Mutating a nanobody against a wheat-tribe COX assembly protein

The target is a COX assembly mitochondrial protein from Triticeae: MHPHLTLHRHPMCAEIIEEFQKCHVDHPIKKFFGECTDLKIKLDRCFRQEKAVKRKANFEESKKFKERLQAYKKEMAEKENES

The starting binder is a nanobody, numbered sequentially along its chain: QVQLVESGGGLVQAGGSLRLSCAVSGRIYRVFGLGWFRQAPGKEREFVATITAATGRTLYADSVKGRFTISRDTAKNMVFLQMNSLKIEDTALYYCAVEAIVYLNDYGDAEVGDYWGQGTQVTVSS

The two are predicted to dock like this:
């Protein structure tokens, strides 16, 4: 199974998802007319935050990888000069 | 991308029956509720029936209670509206709607939204 085809869980937003679900249970008619809108806005914000956290983590990993690669290149160049 | 496609509309005599179907497709993480709405010419869209995804609880507009039944096939991502004892006043364009969390891509980015079909025409004649 390729990682790109796997459905993801949303642990960061799980509580808001459950609150939104409860709102639908409690207000089944009015949900289509904005009764749960505050929770929907919270959930939209949470998904955007989740995306930003993922982007930041990927950036820091890429930065760390580039730094390690540069250190390795410098080490290898120093060893070649000793020969 | 989420799509809702209604079918089963048509012309029927008063007292008759129709069964509407709504096929829901797309990358859906969680469905919260499904419903049927209708709009007659020159009138505002009105609520007909809803079913809560978590509990299966149903609610109906007073004008259709006892005559219409909403149901769902979760495995096939379908919602149905069985319409019995149809009246001329039931003539309208019938819309399926869903509120759900859907995936925007294969990497798990998501949004919550309301999704509507294009509607299916029901015409009841005397």
């Amino acid at each position: 199974m390729h990682p790109h085809l796997t459905l993801h869980r949303h642990p960061m937003c799980a509580e808001i998802i459950e609150e939104f679900q409860k709102c639908h249970v409690d207000h089944p008619i009015k949900k289509f007319f904005g009764e749960c809108t505050d929770l929907k806005i919270k959930l939209d914000r949470c998904f955007r935050q989740e995306k930003a956290v993922k982007r930041k983590a990927n950036f820091e990993e890429s930065k760390k990888f580039k730094e390690r690669l540069q250190a390795y290149k410098k080490e290898m160049a120093e060893k070649e000069n000793e020969s | 991308q989420v799509q809702l496609v209604e079918s089963g509309g048509g012309l029927v005599q008063a007292g008759g029956s129709l069964r509407l179907s709504c096929a829901v497709s797309g990358r859906i993480y969680r469905v919260f509720g499904l419903g049927w709405f209708r709009q007659a010419p020159g009138k505002e869209r009105e609520f007909v029936a809803t079913i809560t995804a978590a509990t299966g609880r149903t609610l109906y507009a007073d004008s259709v209670k006892g005559r219409f039944t909403i149901s769902r096939d979760t495995a096939k991502n379908m919602v149905f509206l069985q319409m019995n004892s149809l009246k001329i006043e039931d003539t309208a364009l019938y819309y399926c709607a869903v509120e759900a969390i859907v995936y925007l891509n294969d990497y798990g980015d998501a949004e919550v939204g309301d999704y509507w079909g294009q509607g299916t025409q029901v015409t009841v004649s005397s």

All structures and binding outcomes here come from computation, not from measurement.

The first candidate carries Y29F in CDR1 with I101L and G108D in CDR3. Binder Y29 rests on target H10, I101 sits against target I17, L43 and F47, and G108 grazes target H8, H10 and K54. It is through these mutations that the binder is modified, and its predicted affinity falls. No reliable complex emerges, so the cause is unclear, though even leucine may fit differently from isoleucine in that hydrophobic patch.

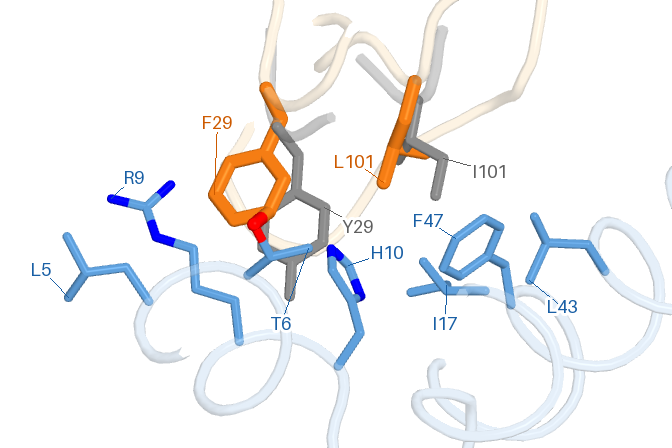
Y29F and I101L near target H10, I17, L43 and F47, with old side chains gray, new ones orange and target residues blue. Here and below, any dashes link polar atoms that lie close in one sampled model; the text goes by what most predictions agree on, which may be fewer bonds.

Next, the starting design receives F32W and A97W. Binder F32, in CDR1, lies against target F20, Q21 and H24, while A97 brushes the target's own F32. With both applied, predicted binding is greatly reduced. The model cannot place the binder with confidence; either tryptophan may be too bulky.

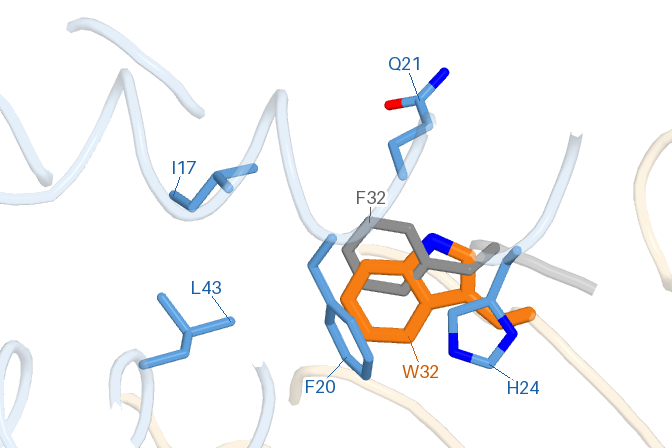
F32W beside target I17, F20, Q21 and H24.

T50M and R57L both lie in CDR2. Binder T50 skims target P28 and F32, and R57 hydrogen-bonds to the backbone of target V25. For this pair, predicted binding is lower. Leucine cannot supply that hydrogen bond and methionine needs more room, but without a dependable structure neither explanation can be checked.

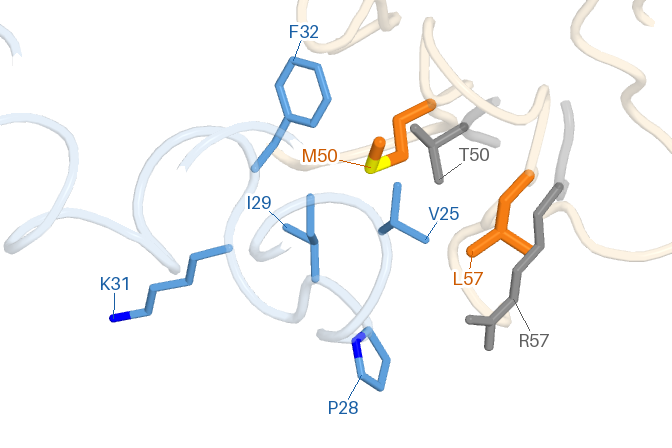
T50M and R57L near target V25, P28, I29 and F32.

L59W replaces a CDR2 leucine that touches target I29, and I101W replaces the isoleucine against target I17, L43 and F47. These mutations modify the binder, and its predicted affinity falls steeply. The binding mode becomes uncertain. Both sites are hydrophobic, but that need not mean they have space for tryptophan's double ring.

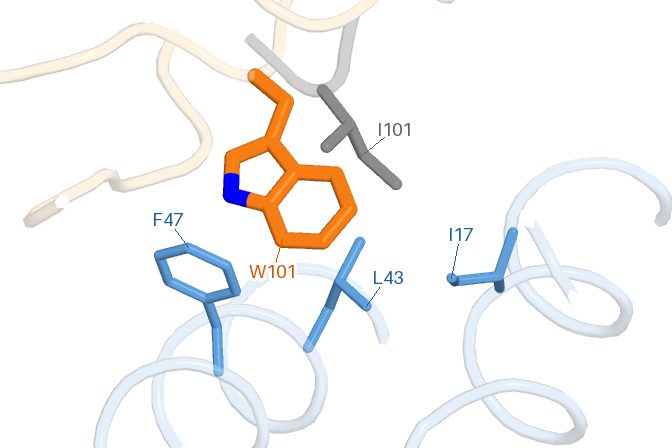
I101W with target I17, L43 and F47.

I101T changes the same isoleucine, alongside D109A, which replaces a CDR3 aspartate that touches target K51 and forms a salt bridge with K54. With these applied, binding is expected to be much reduced. No convincing complex forms. Threonine keeps isoleucine's branching but is smaller and polar, probably a poor match for an oily patch, and alanine gives up a charge pair.

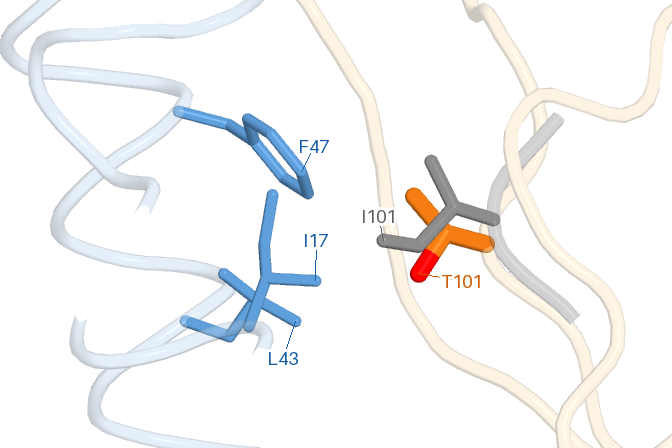
I101T laid onto the earlier design's structure, beside target I17, L43 and F47.

Another candidate combines F32L, Y103N and D114N. Binder F32 contacts target F20, Q21 and H24. In CDR3, Y103 lies along target L7, H8 and H10 and hydrogen-bonds to the H8 backbone, while D114 pairs with target K40. For this trio, computed binding is lower, and the placement is unreliable. Two rings and a charge disappear together, so any could be responsible. The starting design remains the running best.

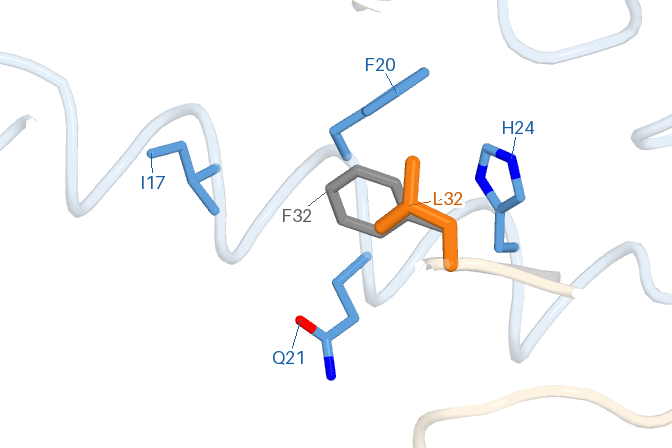
F32L next to target I17, F20, Q21 and H24.

G33W alters a CDR1 glycine that hardly reaches target F32, and Y107E a CDR3 tyrosine whose backbone hydrogen-bonds to target K54. Through these mutations, predicted affinity rises. W33 lies against target H24, K31 and F32, apparently filling empty space. E107 keeps the backbone bond and adds a salt bridge to target R55. Binder R57 loses its hydrogen bond, which is evidently dispensable here. Both mutations enter the running best.

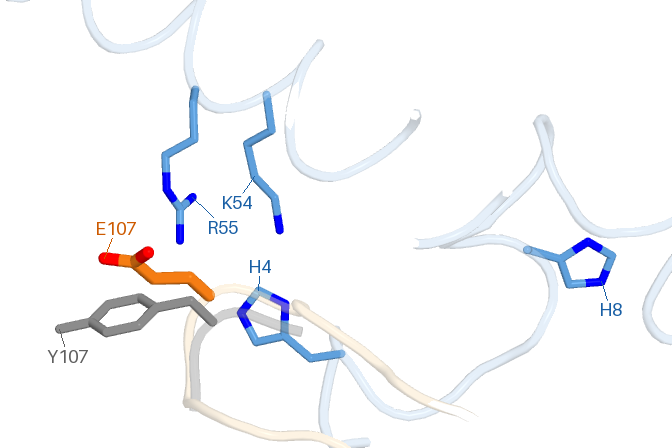
Y107E near target H8, K54 and R55.

R27H, T52L and V112R follow. Binder R27 only grazes target H2, T52 in CDR2 rests on target V25, and V112 in CDR3 sits against target K40, L43 and D44. With all three applied, predicted binding is sharply reduced, and no trustworthy arrangement is found. Arginine could pair with target D44, but may crowd the site and repel K40; leucine may also fit poorly.

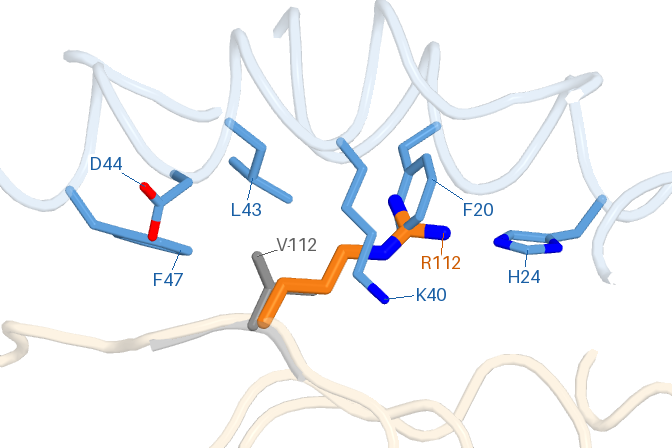
V112R laid onto the earlier design's structure, among target K40, L43, D44 and F47.

T52V and L59F change the CDR2 threonine on target V25 and the leucine now touching target P28 and I29. For this candidate, predicted binding is higher. V52 contacts both V25 and P28, while F59 keeps the leucine's partners. Valine has threonine's shape with a methyl in place of the hydroxyl, which plausibly suits this nonpolar surface. Both mutations are carried forward.

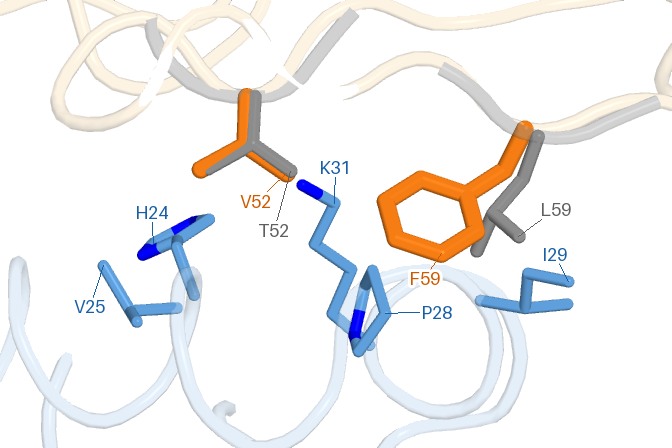
T52V and L59F with target V25, P28 and I29.

V52L lengthens that valine on target V25 and P28, and A110G trims a CDR3 alanine that rests on target F47. The binder is modified at both sites, and its predicted affinity falls. L52 and G110 make only glancing contacts, and binder I101 loses target L43, although binder F32 gains target I17. Position 52 seems to prefer a short, branched side chain, and glycine removes the methyl that met the target's ring.

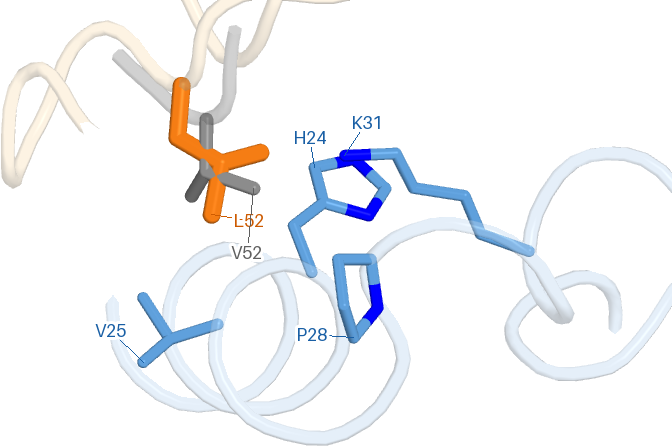
V52L near target H24, V25, P28 and K31.

Y29N replaces the tyrosine on target H10, and D114S the aspartate paired with target K40. With these applied, binding is predicted to be maintained. N29 has no lasting contact, and S114 hydrogen-bonds to K40. Binder R30 and F47 pick up target I17 and I29, respectively. The original ring and salt bridge appear replaceable, but the running best is unchanged.

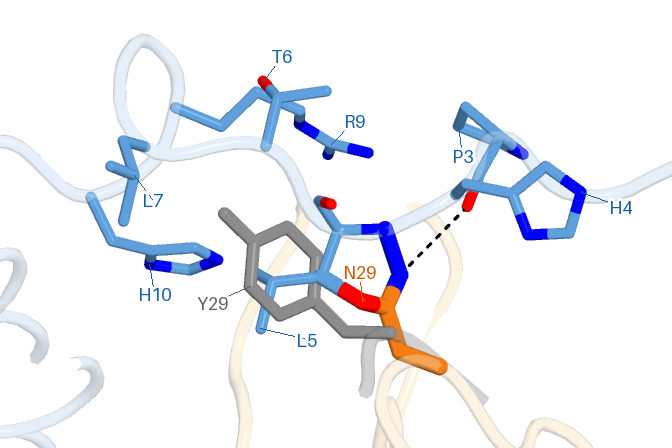
Y29N beside target L7, R9 and H10.

T50M, V52Y and E99H arrive together. Binder T50 now contacts target F32, and V52 touches target V25 and P28. E99, in CDR3, lies against target F20, hydrogen-bonds to H24 and forms a salt bridge with K40. For this set, predicted binding is far lower. H99 keeps the H24 bond but loses K40, M50 only brushes target I29, and Y52 reaches target H24, P28 and the I29 backbone. Binder W33 loses target K31, and framework F37 and F47 both lose target F32. Larger CDR2 residues may be displacing their neighbors, compounding the lost charge pair.

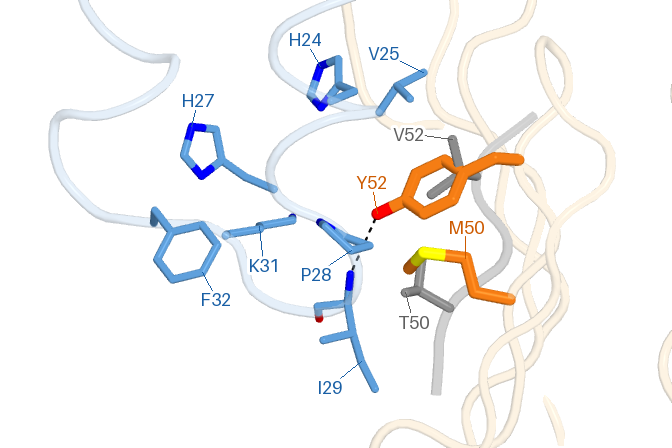
V52Y and T50M among target H24, P28, I29 and F32.

D109Q, A110K and E111V span three CDR3 positions. Binder D109 touches target K51 and pairs with K54, A110 rests on target F47, and E111 grazes that ring. Through these mutations the loop is modified, and predicted affinity holds steady. Q109 keeps K51 but loses the salt bridge. K110 keeps F47 and pairs with target E50, yet sits near the like-charged K54. V111 makes little contact, and binder Y29 leaves target H10. Gains and losses may cancel, and nothing is carried forward.

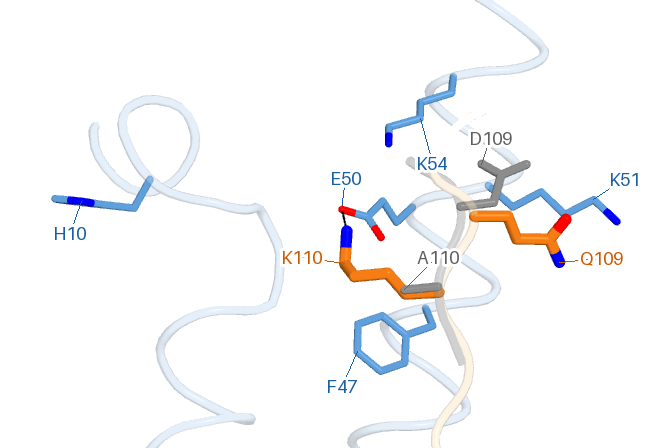
A110K and D109Q near target F47, E50, K51 and K54.

F32S replaces the binder's ring against target F20, Q21 and H24, while G108A adds a methyl where glycine skims target H10 and K54. With both applied, computed binding is greatly reduced, and the complex is no longer credibly modelled. Serine probably leaves much of the ring's space empty, though alanine could also alter the loop.

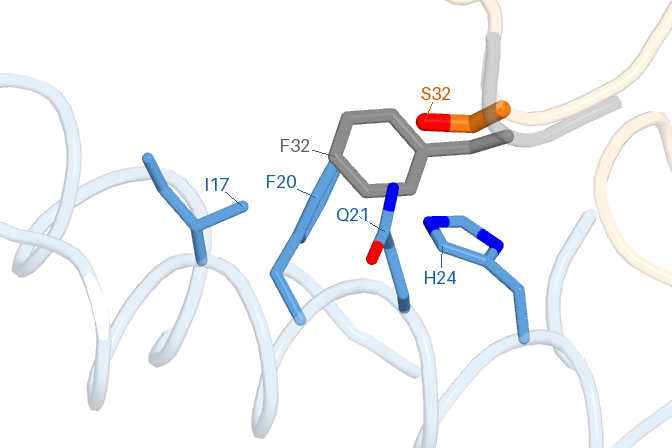
F32S with target I17, F20, Q21 and H24.

F59L reverts the binder residue on target P28 and I29, and G108D changes the glycine near target H10 and K54. For this pair, predicted binding is steady. L59 keeps both partners. D108 takes over the K54 salt bridge from binder D109, which turns to target K51, and binder Y103 gains a hydrogen bond to target H10. Leucine seems adequate at 59, unless the new polar contacts mask a loss. The running best stays as it is.

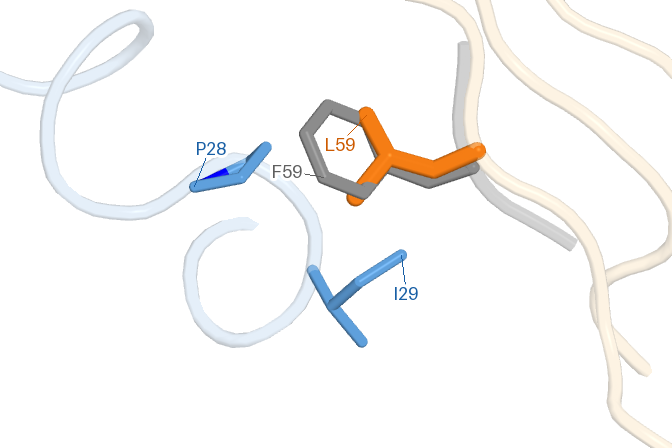
F59L beside target P28 and I29.

F32Y, T50P and E111Y come next. Binder F32 lies against target F20, Q21 and H24, T50 touches target F32, and E111 grazes target F47. Through these mutations, predicted affinity rises. Y32 keeps the ring's contacts and adds a hydrogen bond to the backbone of target I17, a plausible source of the gain. P50 stays on target F32, while Y111 makes little contact. Binder E99 gains a salt bridge to target K31, and binder F47 shifts from target F32 to I29 and F33. All three join the running best, their separate contributions unknown.

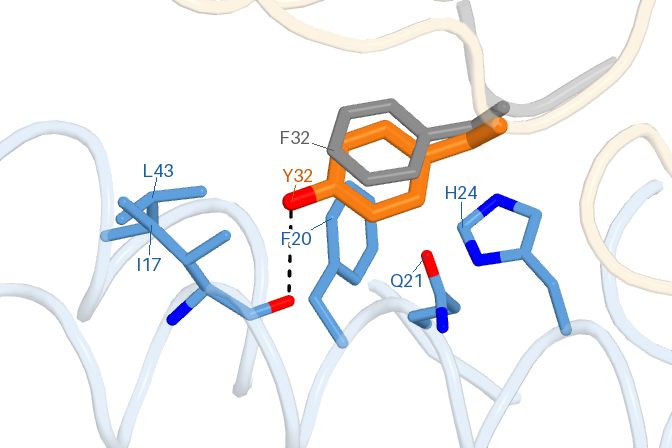
F32Y with target I17, F20, Q21 and H24.

Y32H changes that tyrosine, with its ring contacts and bond to target I17, and A110Y enlarges the alanine on target F47. With these applied, predicted binding is sharply reduced. H32 keeps the ring contacts but loses the hydrogen bond. Y110 still touches F47, but binder Y103 lets go of target H8 and Y29 of target H10. Small gains at binder R30 and G108 do not compensate. Histidine is probably too short, and the added tyrosine may shift CDR3.

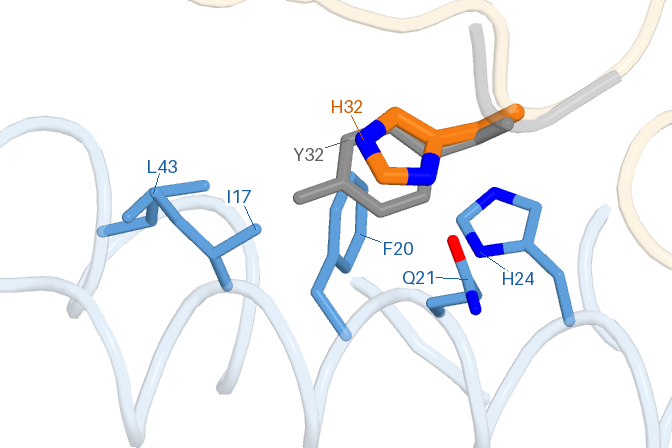
Y32H near target I17, F20, Q21 and H24.

The overall best carries F32Y, G33W, T50P, T52V, L59F, Y107E and E111Y, and is predicted to bind far better than the start, through a confidently modelled interface: QVQLVESGGGLVQAGGSLRLSCAVSGRIYRVYWLGWFRQAPGKEREFVAPIVAATGRTFYADSVKGRFTISRDTAKNMVFLQMNSLKIEDTALYYCAVEAIVYLNDEGDAYVGDYWGQGTQVTVSS

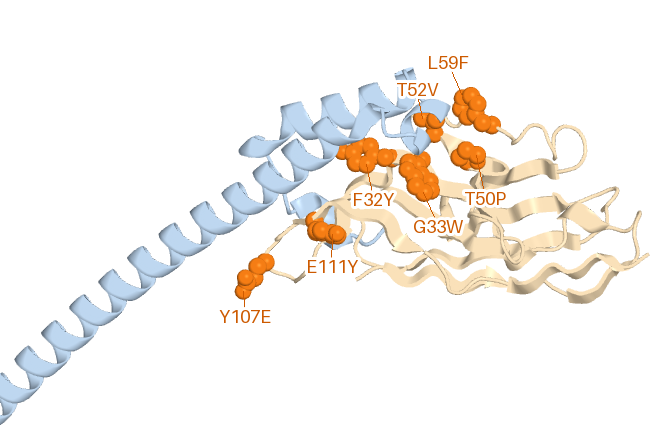
The final complex, with the target pale blue, the binder pale orange and side chains that differ from the start as orange spheres.

For this target, the predictions favor closely fitted hydrophobic side chains on its helices, though every mutation was tested in company. Binder position 32 suits a six-membered ring against target F20, Q21 and H24, preferably tyrosine, which also reaches the I17 backbone. Tryptophan at 33 covers target H24, K31 and F32. Compact residues suit 50 and 52, here proline and valine, and phenylalanine or leucine at 59 covers target P28 and I29. Binder I101 and V112 are best retained against the patch around target L43 and F47, as is Y103 beside target H8.

The predictions also favor acidic side chains facing the target's basic ones: binder E99 toward K31 and K40, and E107 and D109 toward K54 and R55. Binder positions 29, 109, 111 and 114 appear more forgiving. They disfavor candidates that replace I101, put tryptophan, leucine, serine or histidine at 32, place long or bulky residues at 50 or 52, or use glycine or tyrosine at 110.